The surface this binder covers is made of two helices and a short strand, where hydrophobic side chains mix with polar ones and the strand offers backbone groups for hydrogen bonding. It belongs to the Agamous-like MADS-box protein AGL36-like from Trifolium, and the binder is a nanobody. All structures and binding outcomes here are computed, not measured.

Target sequence: MAATNLDEKWRERRFKRILPKLLKDINALSAQCGVEACVITKGPRDTRPTIWASPAMTGKLLEANKEAEVDHLLREKKRLEDKSVKLKQLQELDEKLKEKKR

Starting nanobody: DVQLQESGGGSVQAGGSLTLSCTASGLDVIYSVLGWYRQAPGKERELIATINHLGAPHYKDSVQGRFIITRDNTGDNTKSTVTLQMNRLKPEDTAVYYCNTFDYRYFRQTWGQGTRVTVSS

Structure prediction before any mutation:
């Protein structure tokens, strides 16, 4: 059962307000603690998921130059996006990206 | 359509400094990563520095501590200026330097025309 009393516009505005704050904290976590992080989100009105990555992880993604590979991974991660966005998932993605850099 | 305008290249003696600048327009700033790549003669193009829309930088080890990337986002969500301050330059820094944009949503990159930097010993 999923009952919501919120309209789509209110949900979208709240998402746009909250996500930047979350990303700011995750960005600080990466900078201060050396943690690499990846956040996958799909907003209430988005047709595609958006990936954000911490600076070091972004560099790894860019060096891998694997746009098709990343699109495939994003589709598979989409099935998991309602469960959680967690450090464990970032570590798995990072390992696959490290293999592609060779 | 993203457009990039680079400036600031040239020649300098070892130990000197140069500042590269790149103005990007047509961005969606909050989804963008700006960066600098370089390509030395006979070598592959390499990523040397990035900076996200929150101003968090990342550097290749060979330039860490010598190069400083900064980003100025105007109040307009379509434009940014990225700057690369290059200090204590070495002959091995000689390369063509490219400004680059990356959009998280589409994983698409746009490249500048390149700016030559020559460091003589």
């Amino acid at each position: 059962m999923a009952a919501t009393n919120l309209d789509e516009k209110w949900r979208e505005r709240r998402f746009k307000r909250i996500l930047p704050k979350l990303l700011k904290d995750i960005n600080a976590l990466s900078a201060q603690c050396g943690v690499e992080a990846c956040v996958i989100t799909k907003g209430p009105r988005d047709t595609r998921p958006t990936i954000w990555a911490s600076p070091a992880m972004t560099g790894k993604l860019l060096e891998a130059n694997k746009e098709a590979e990343v699109d495939h991974l994003l589709r598979e991660k989409k099935r998991l996006e309602d469960k959680s966005v967690k450090l464990k998932q970032l570590q798995e993605l990072d390992e696959k990206l490290k293999e592609k850099k060779r | 359509d993203v457009q990039l305008q680079e400036s600031g290249g040239g020649s300098v003696q070892a130990g000197g400094s140069l500042t590269l600048s790149c103005t990007a327009s047509g961005l969606d700033v909050i989804y963008s990563v700006l960066g600098w790549y370089r390509q030395a003669p006979g070598k592959e193009r390499e990523l040397i520095a990035t900076i996200n829309h929150l101003g968090a930088p990342h550097y290749k080890d060979s330039v860490q501590g010598r190069f400083i990337i900064t980003r100025d986002n105007t109040g307009d969500n379509t434009k940014s200026t990225v700057t690369l301050q290059m200090n204590r330059l070495k002959p091995e820094d000689t390369a063509v330097y490219y400004c680059n944009t990356f959009d998280y949503r589409y994983f698409r990159q746009t490249w500048g025309q390149g700016t030559r930097v020559t460091v003589s010993s």

Residues are numbered sequentially along each chain, not by an antibody scheme. Each step edits the nanobody and is compared with the parent sequence, the best design so far.

At the outset, the nanobody's CDR2 meets target N27, P55 and A56. Its CDR3 lies along the target strand from T50 to A53 and reaches target T58 and L62, which also meet binder V33 and L47, respectively.

We begin in CDR2, where the sequence containing T50S and N52L is predicted to bind more loosely. In the parent, binder T50 grazes target P55 and L62, and binder N52 hydrogen-bonds to target N27. Leucine cannot make that bond, a plausible cost, but the variant has no reliable placement and the two edits cannot be separated.

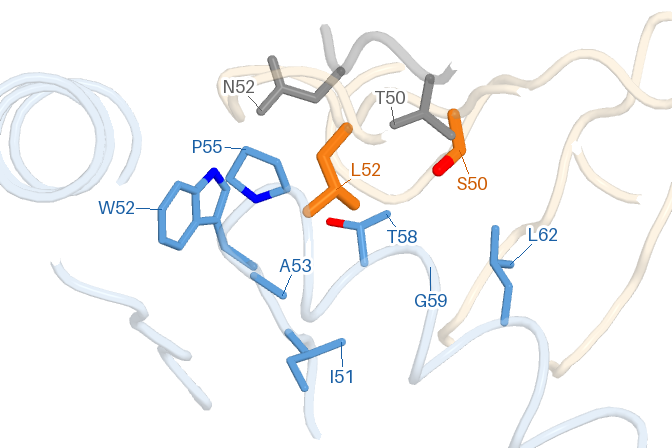
N52L and T50S near target W52, P55 and L62, with old side chains in gray, new ones in orange and target residues in blue. These views use one predicted model apiece and draw its polar contacts as dashes; the text goes by what most predictions agree on, which may be fewer bonds.

H53Y with A56N, also in CDR2, likely leaves predicted complex formation unaffected. Binder H53 has no steady partner, and tyrosine only brushes target P20 and L23. At binder position 56, asparagine turns light contact with target N27 and P55 into packing and hydrogen-bonds to N27. New contacts need not bring a net gain, and the parent stays.

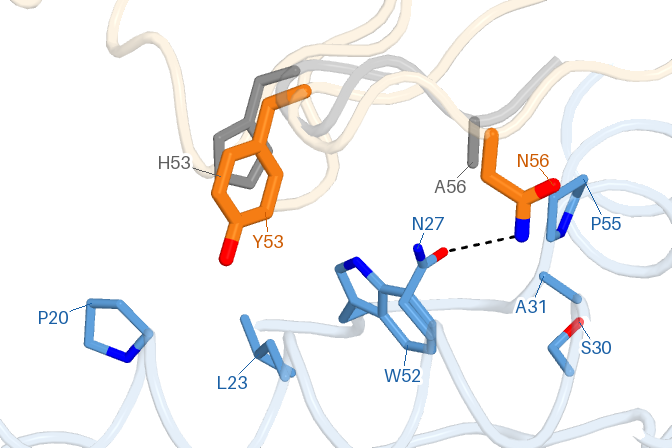
H53Y and A56N with target P20, L23, N27 and P55.

Predicted engagement of the target by the A56V variant wanes. Alanine sits lightly against target N27 and P55, whereas the valine variant cannot be placed with confidence. A branched, nonpolar side chain may fit poorly beside the target's amide.

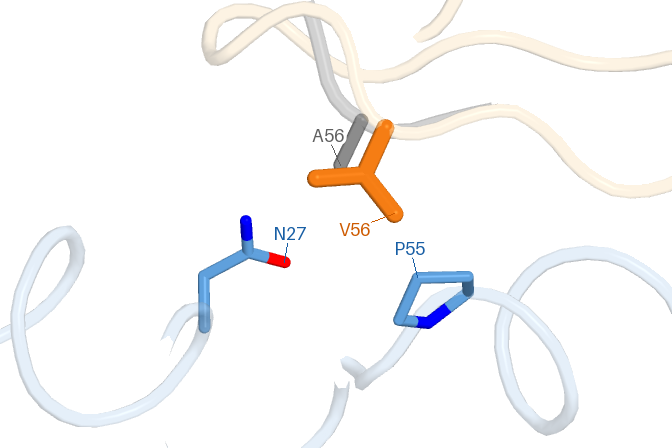
A56V beside target N27 and P55.

With V33I in place in CDR1, predicted binding is weaker than for the parent sequence. Valine rests against target T58, and the isoleucine variant finds no dependable pose. There may be little room for an extra carbon.

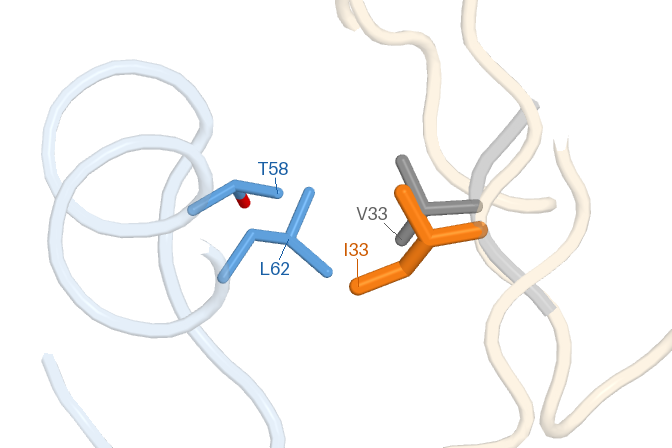
V33I with target T58 and L62.

The sequence containing the CDR2 edit L54F is predicted to bind more tightly. Leucine touches only target N27, while phenylalanine also covers L23 and K24 on the same helix. The broad ring probably buries more nonpolar surface, enough to outweigh binder Y104 losing its hydrogen bonds to target T58 and the A53 backbone. This variant becomes the parent.

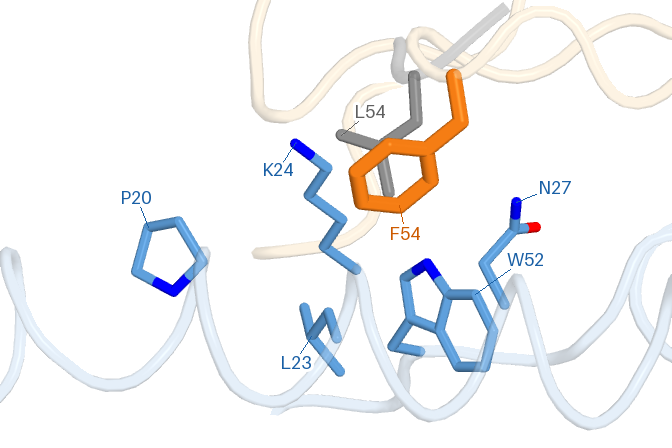
L54F with target L23, K24 and N27.

F54I is predicted to disfavor complex formation strongly. The ring's contacts with target L23, K24 and N27 give way to an uncertain pose. Isoleucine is hydrophobic too, so shape and reach seem to matter here.

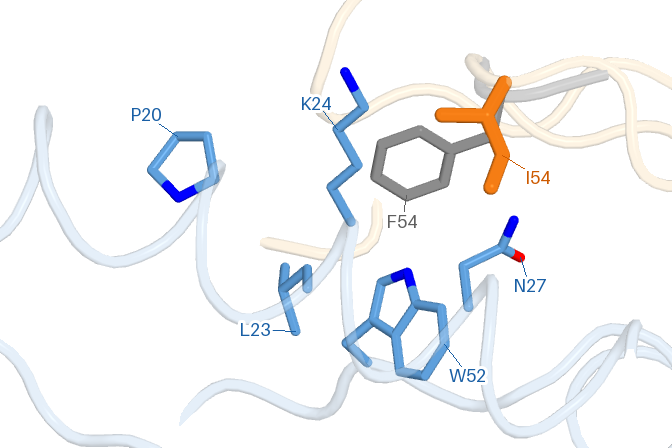
F54I, laid onto the earlier design's pose, with target L23, K24 and N27.

Moving to CDR3, predicted engagement by the variant with F102L and Y104W intensifies. Leucine keeps target L62 but releases T58. Tryptophan keeps target W52 and trades I51 for L23, while binder F107 gains target L62. The larger indole may usefully bridge strand and helix, though this step cannot divide the credit. Both edits enter the parent sequence.

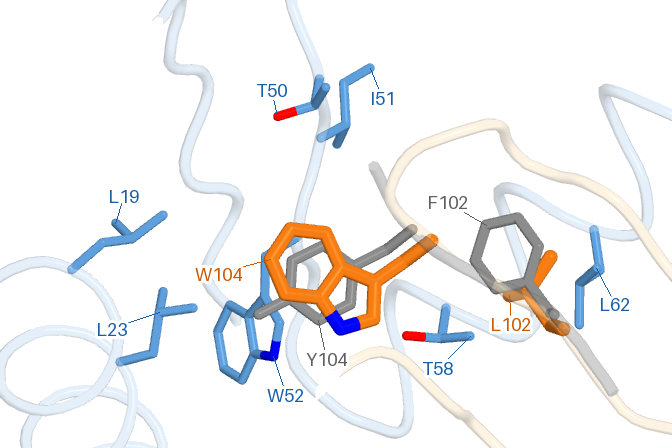
F102L and Y104W with target L23, I51, W52, T58 and L62.

With W104F in place, modelled binding is weaker than for the parent. Phenylalanine keeps target W52, touches I51 and forms a backbone-to-backbone hydrogen bond with it, but loses L23. This single edit suggests that the indole's larger surface is worth more than the added strand contacts.

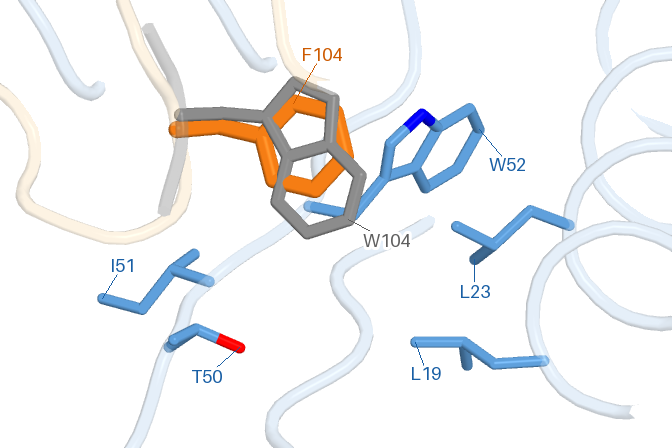
W104F with target L23, I51 and W52.

The sequence containing F54H and L102Y is expected to bind more loosely. Binder F54, which by now also touches target W52, becomes a smaller, more polar ring that keeps only target K24 and N27. Tyrosine adds target T58 to L62, but binder F107 loses target L61 and L62, and a salt bridge from binder E44 to target K66 disappears. Either edit could be responsible.

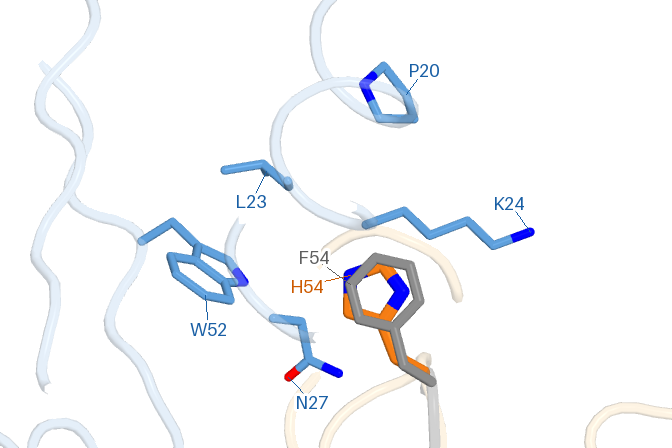
F54H with target L23, K24, N27 and W52.

W104Y with F107W likely leaves predicted complex formation about where it is. Tyrosine exchanges target L23 for I51. At binder position 107, tryptophan retains target L61 and L62, leaves N65, adds I51 and T58, and hydrogen-bonds to the I51 backbone. A loss at one position may cancel a gain at the other, and neither edit is kept at this step.

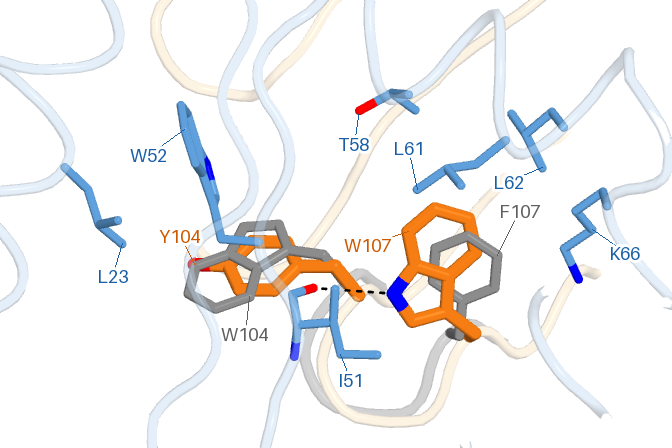
W104Y and F107W with target L23, I51, W52, L61 and L62.

Predicted engagement by the variant with V33N and W104Y wanes sharply. Asparagine skims target T58 much as valine does in the parent, and tyrosine here retains both target L23 and W52. The contacts do not explain so large a drop.

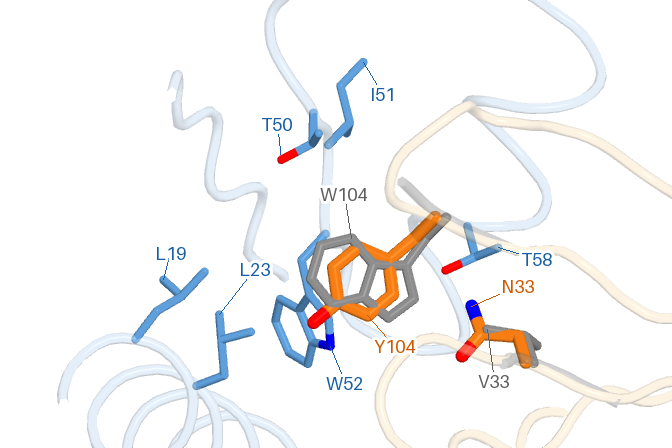
V33N and W104Y with target L23, W52 and T58.

With I30L in place in CDR1, predicted binding is about the same as for the parent. Neither side chain holds a steady contact with the target, so a neutral result is unsurprising, even though binder W104 picks up target I51. The edit is not kept.

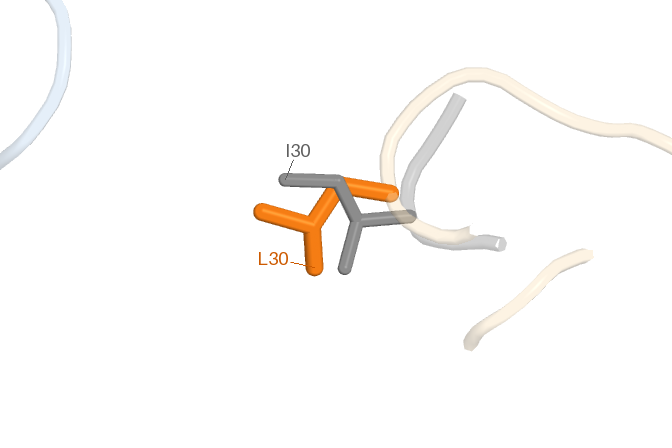
I30L, with no target residue close enough to be drawn.

The sequence containing F54P and F107Y is predicted to bind far more loosely. In the parent, binder F54 covers target L23, K24, N27 and W52, and binder F107 meets target L61, L62 and N65. The variant has no trustworthy pose. Proline removes an aromatic face and constrains the loop's backbone, either of which could be costly.

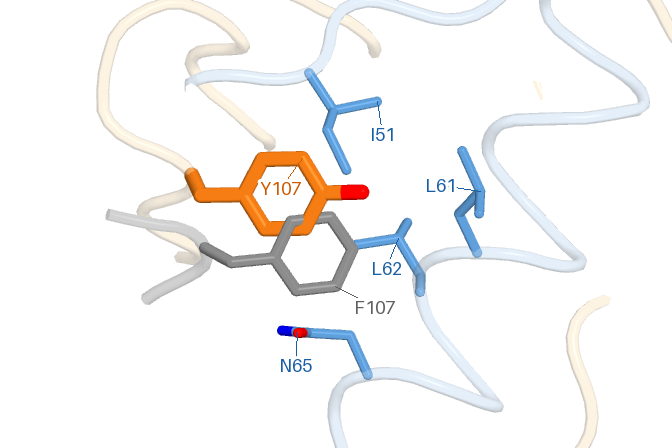
F107Y with target I51, L61, L62 and N65.

F107Y alone likely leaves predicted complex formation unaffected, so the parent stays. Tyrosine keeps target L61 and L62, trades N65 for I51 and hydrogen-bonds to the I51 backbone. That bond is apparently not enough for a gain, and the result points to F54P as the main problem in the previous step.

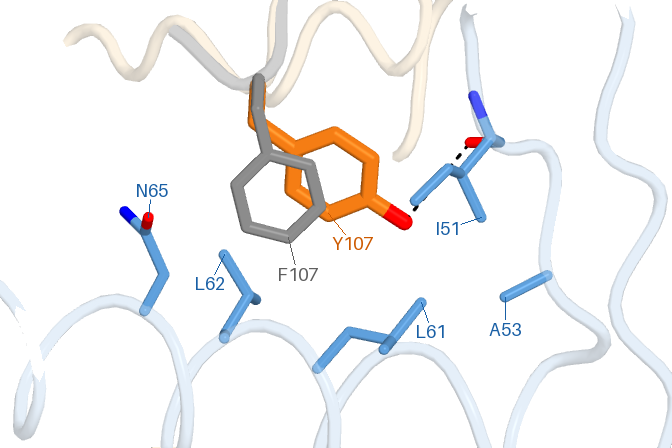
F107Y with target I51, A53, L61 and L62.

Back in CDR2, predicted engagement by the variant with A56Y and H58L falls steeply. Tyrosine shifts from alanine's light touch on target N27 to lie against target A31 and P55. Leucine keeps target P55 but loses histidine's contact with target A56. Crowding by the tyrosine or loss of the histidine could each contribute.

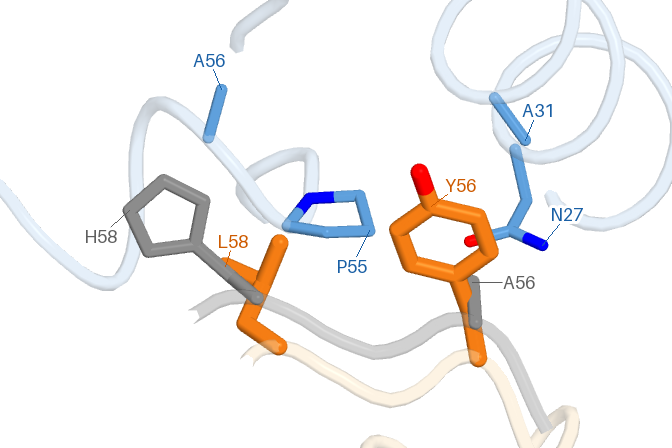
A56Y and H58L with target N27, A31, P55 and A56.

With W104E and Y106T in place in CDR3, predicted binding is much weaker than for the parent. Glutamate keeps target W52 but loses L23, while threonine merely grazes target R48 from a position that had no steady partner. Placing a charge against a hydrophobic patch is the likelier cost.

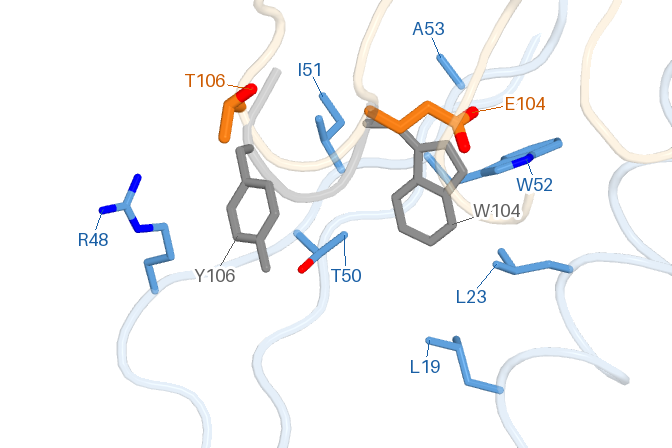
W104E and Y106T with target L23, R48 and W52.

The sequence containing A56S and F107W is predicted to bind more tightly. Serine turns alanine's slight contact into a hydrogen bond with target N27 while adding little bulk. Tryptophan gives up target N65 but spans I51, A53, T58, L61 and L62, and hydrogen-bonds to the I51 backbone, as suits a large ring with an NH donor. Neither edit is tested alone, and both join the parent sequence.

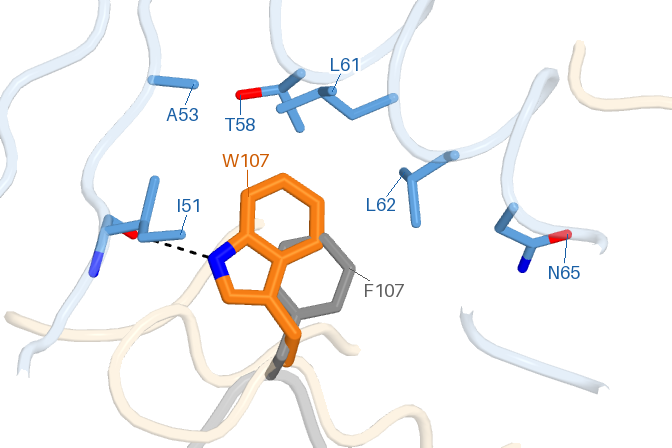
F107W with target I51, A53, T58, L61 and L62.

W104Y with W107F likely disfavors complex formation in the model. Tyrosine holds target W52 without L23. Phenylalanine retreats to target L61, L62 and N65, giving up T58 and the strand, including the backbone hydrogen bond. Both smaller rings cover less of the hydrophobic surface, which may explain the decline.

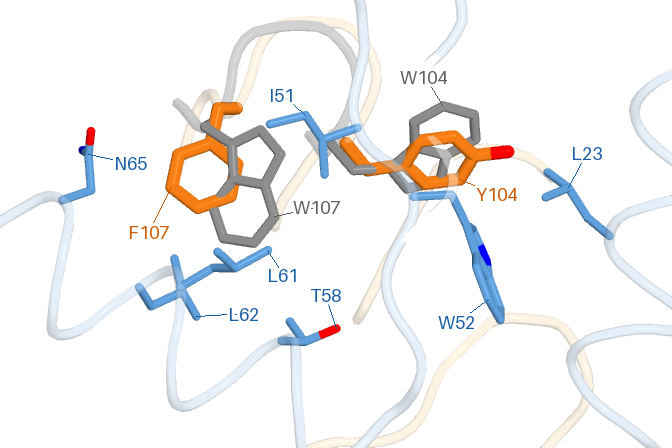
W104Y and W107F with target L23, I51, W52, L61 and L62.

Predicted engagement by the variant with L102M and W104L wanes greatly. Methionine touches target L62 as leucine does, but the new leucine at binder position 104 keeps only target W52. Binder W107 also loses target T58 and its bond to the I51 backbone, suggesting that these CDR3 residues help position one another.

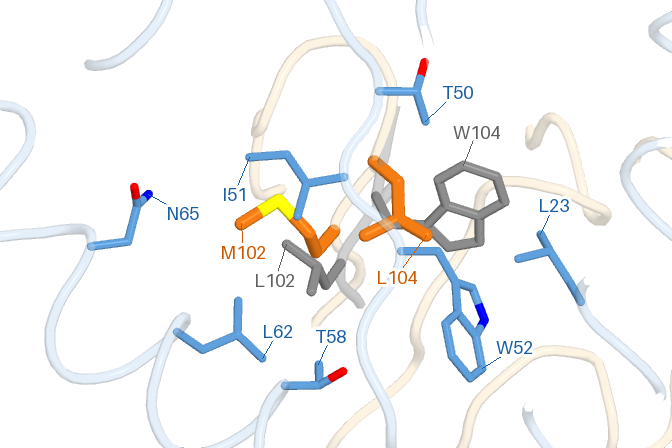
L102M and W104L with target L23, I51, W52 and L62.

The best design overall carries L54F, A56S, F102L, Y104W and F107W. It is predicted to bind far better than the starting nanobody, with moderate confidence in the modelled interface.

Final nanobody: DVQLQESGGGSVQAGGSLTLSCTASGLDVIYSVLGWYRQAPGKERELIATINHFGSPHYKDSVQGRFIITRDNTGDNTKSTVTLQMNRLKPEDTAVYYCNTLDWRYWRQTWGQGTRVTVSS

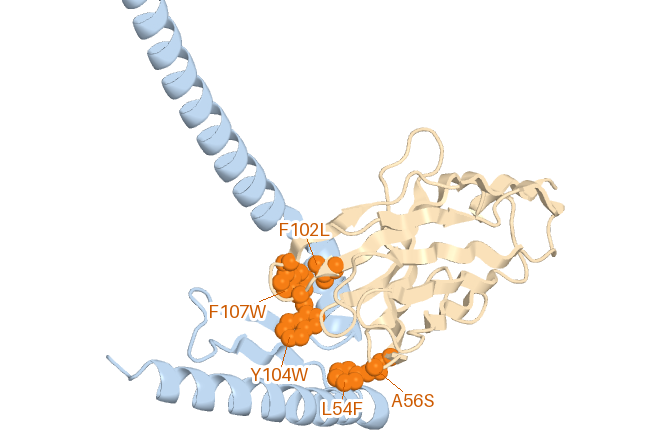
The whole final complex, with the target in pale blue, the binder in pale orange and the side chains that differ from the start as orange spheres.

For this target, the predictions favor broad aromatic side chains over the hydrophobic surface. Binder F54 covers target L23, K24, N27 and W52, and binder W104 meets L23 and W52 as well. Binder W107 links the target strand to T58, L61 and L62, combining packing with a backbone hydrogen bond. Around target L62 sit binder L47, L102 and Q109.

Beside target N27, the predictions favor compact hydrogen-bonding residues, N52 and S56 in the binder, with binder H58 kept against target P55 and A56. They argue against aliphatic residues or proline at binder position 54, smaller or charged side chains at 104, and valine at 56, and they favor leaving V33 alone. Caution about leucine at binder positions 52 and 58, or tyrosine at 56, rests only on paired edits.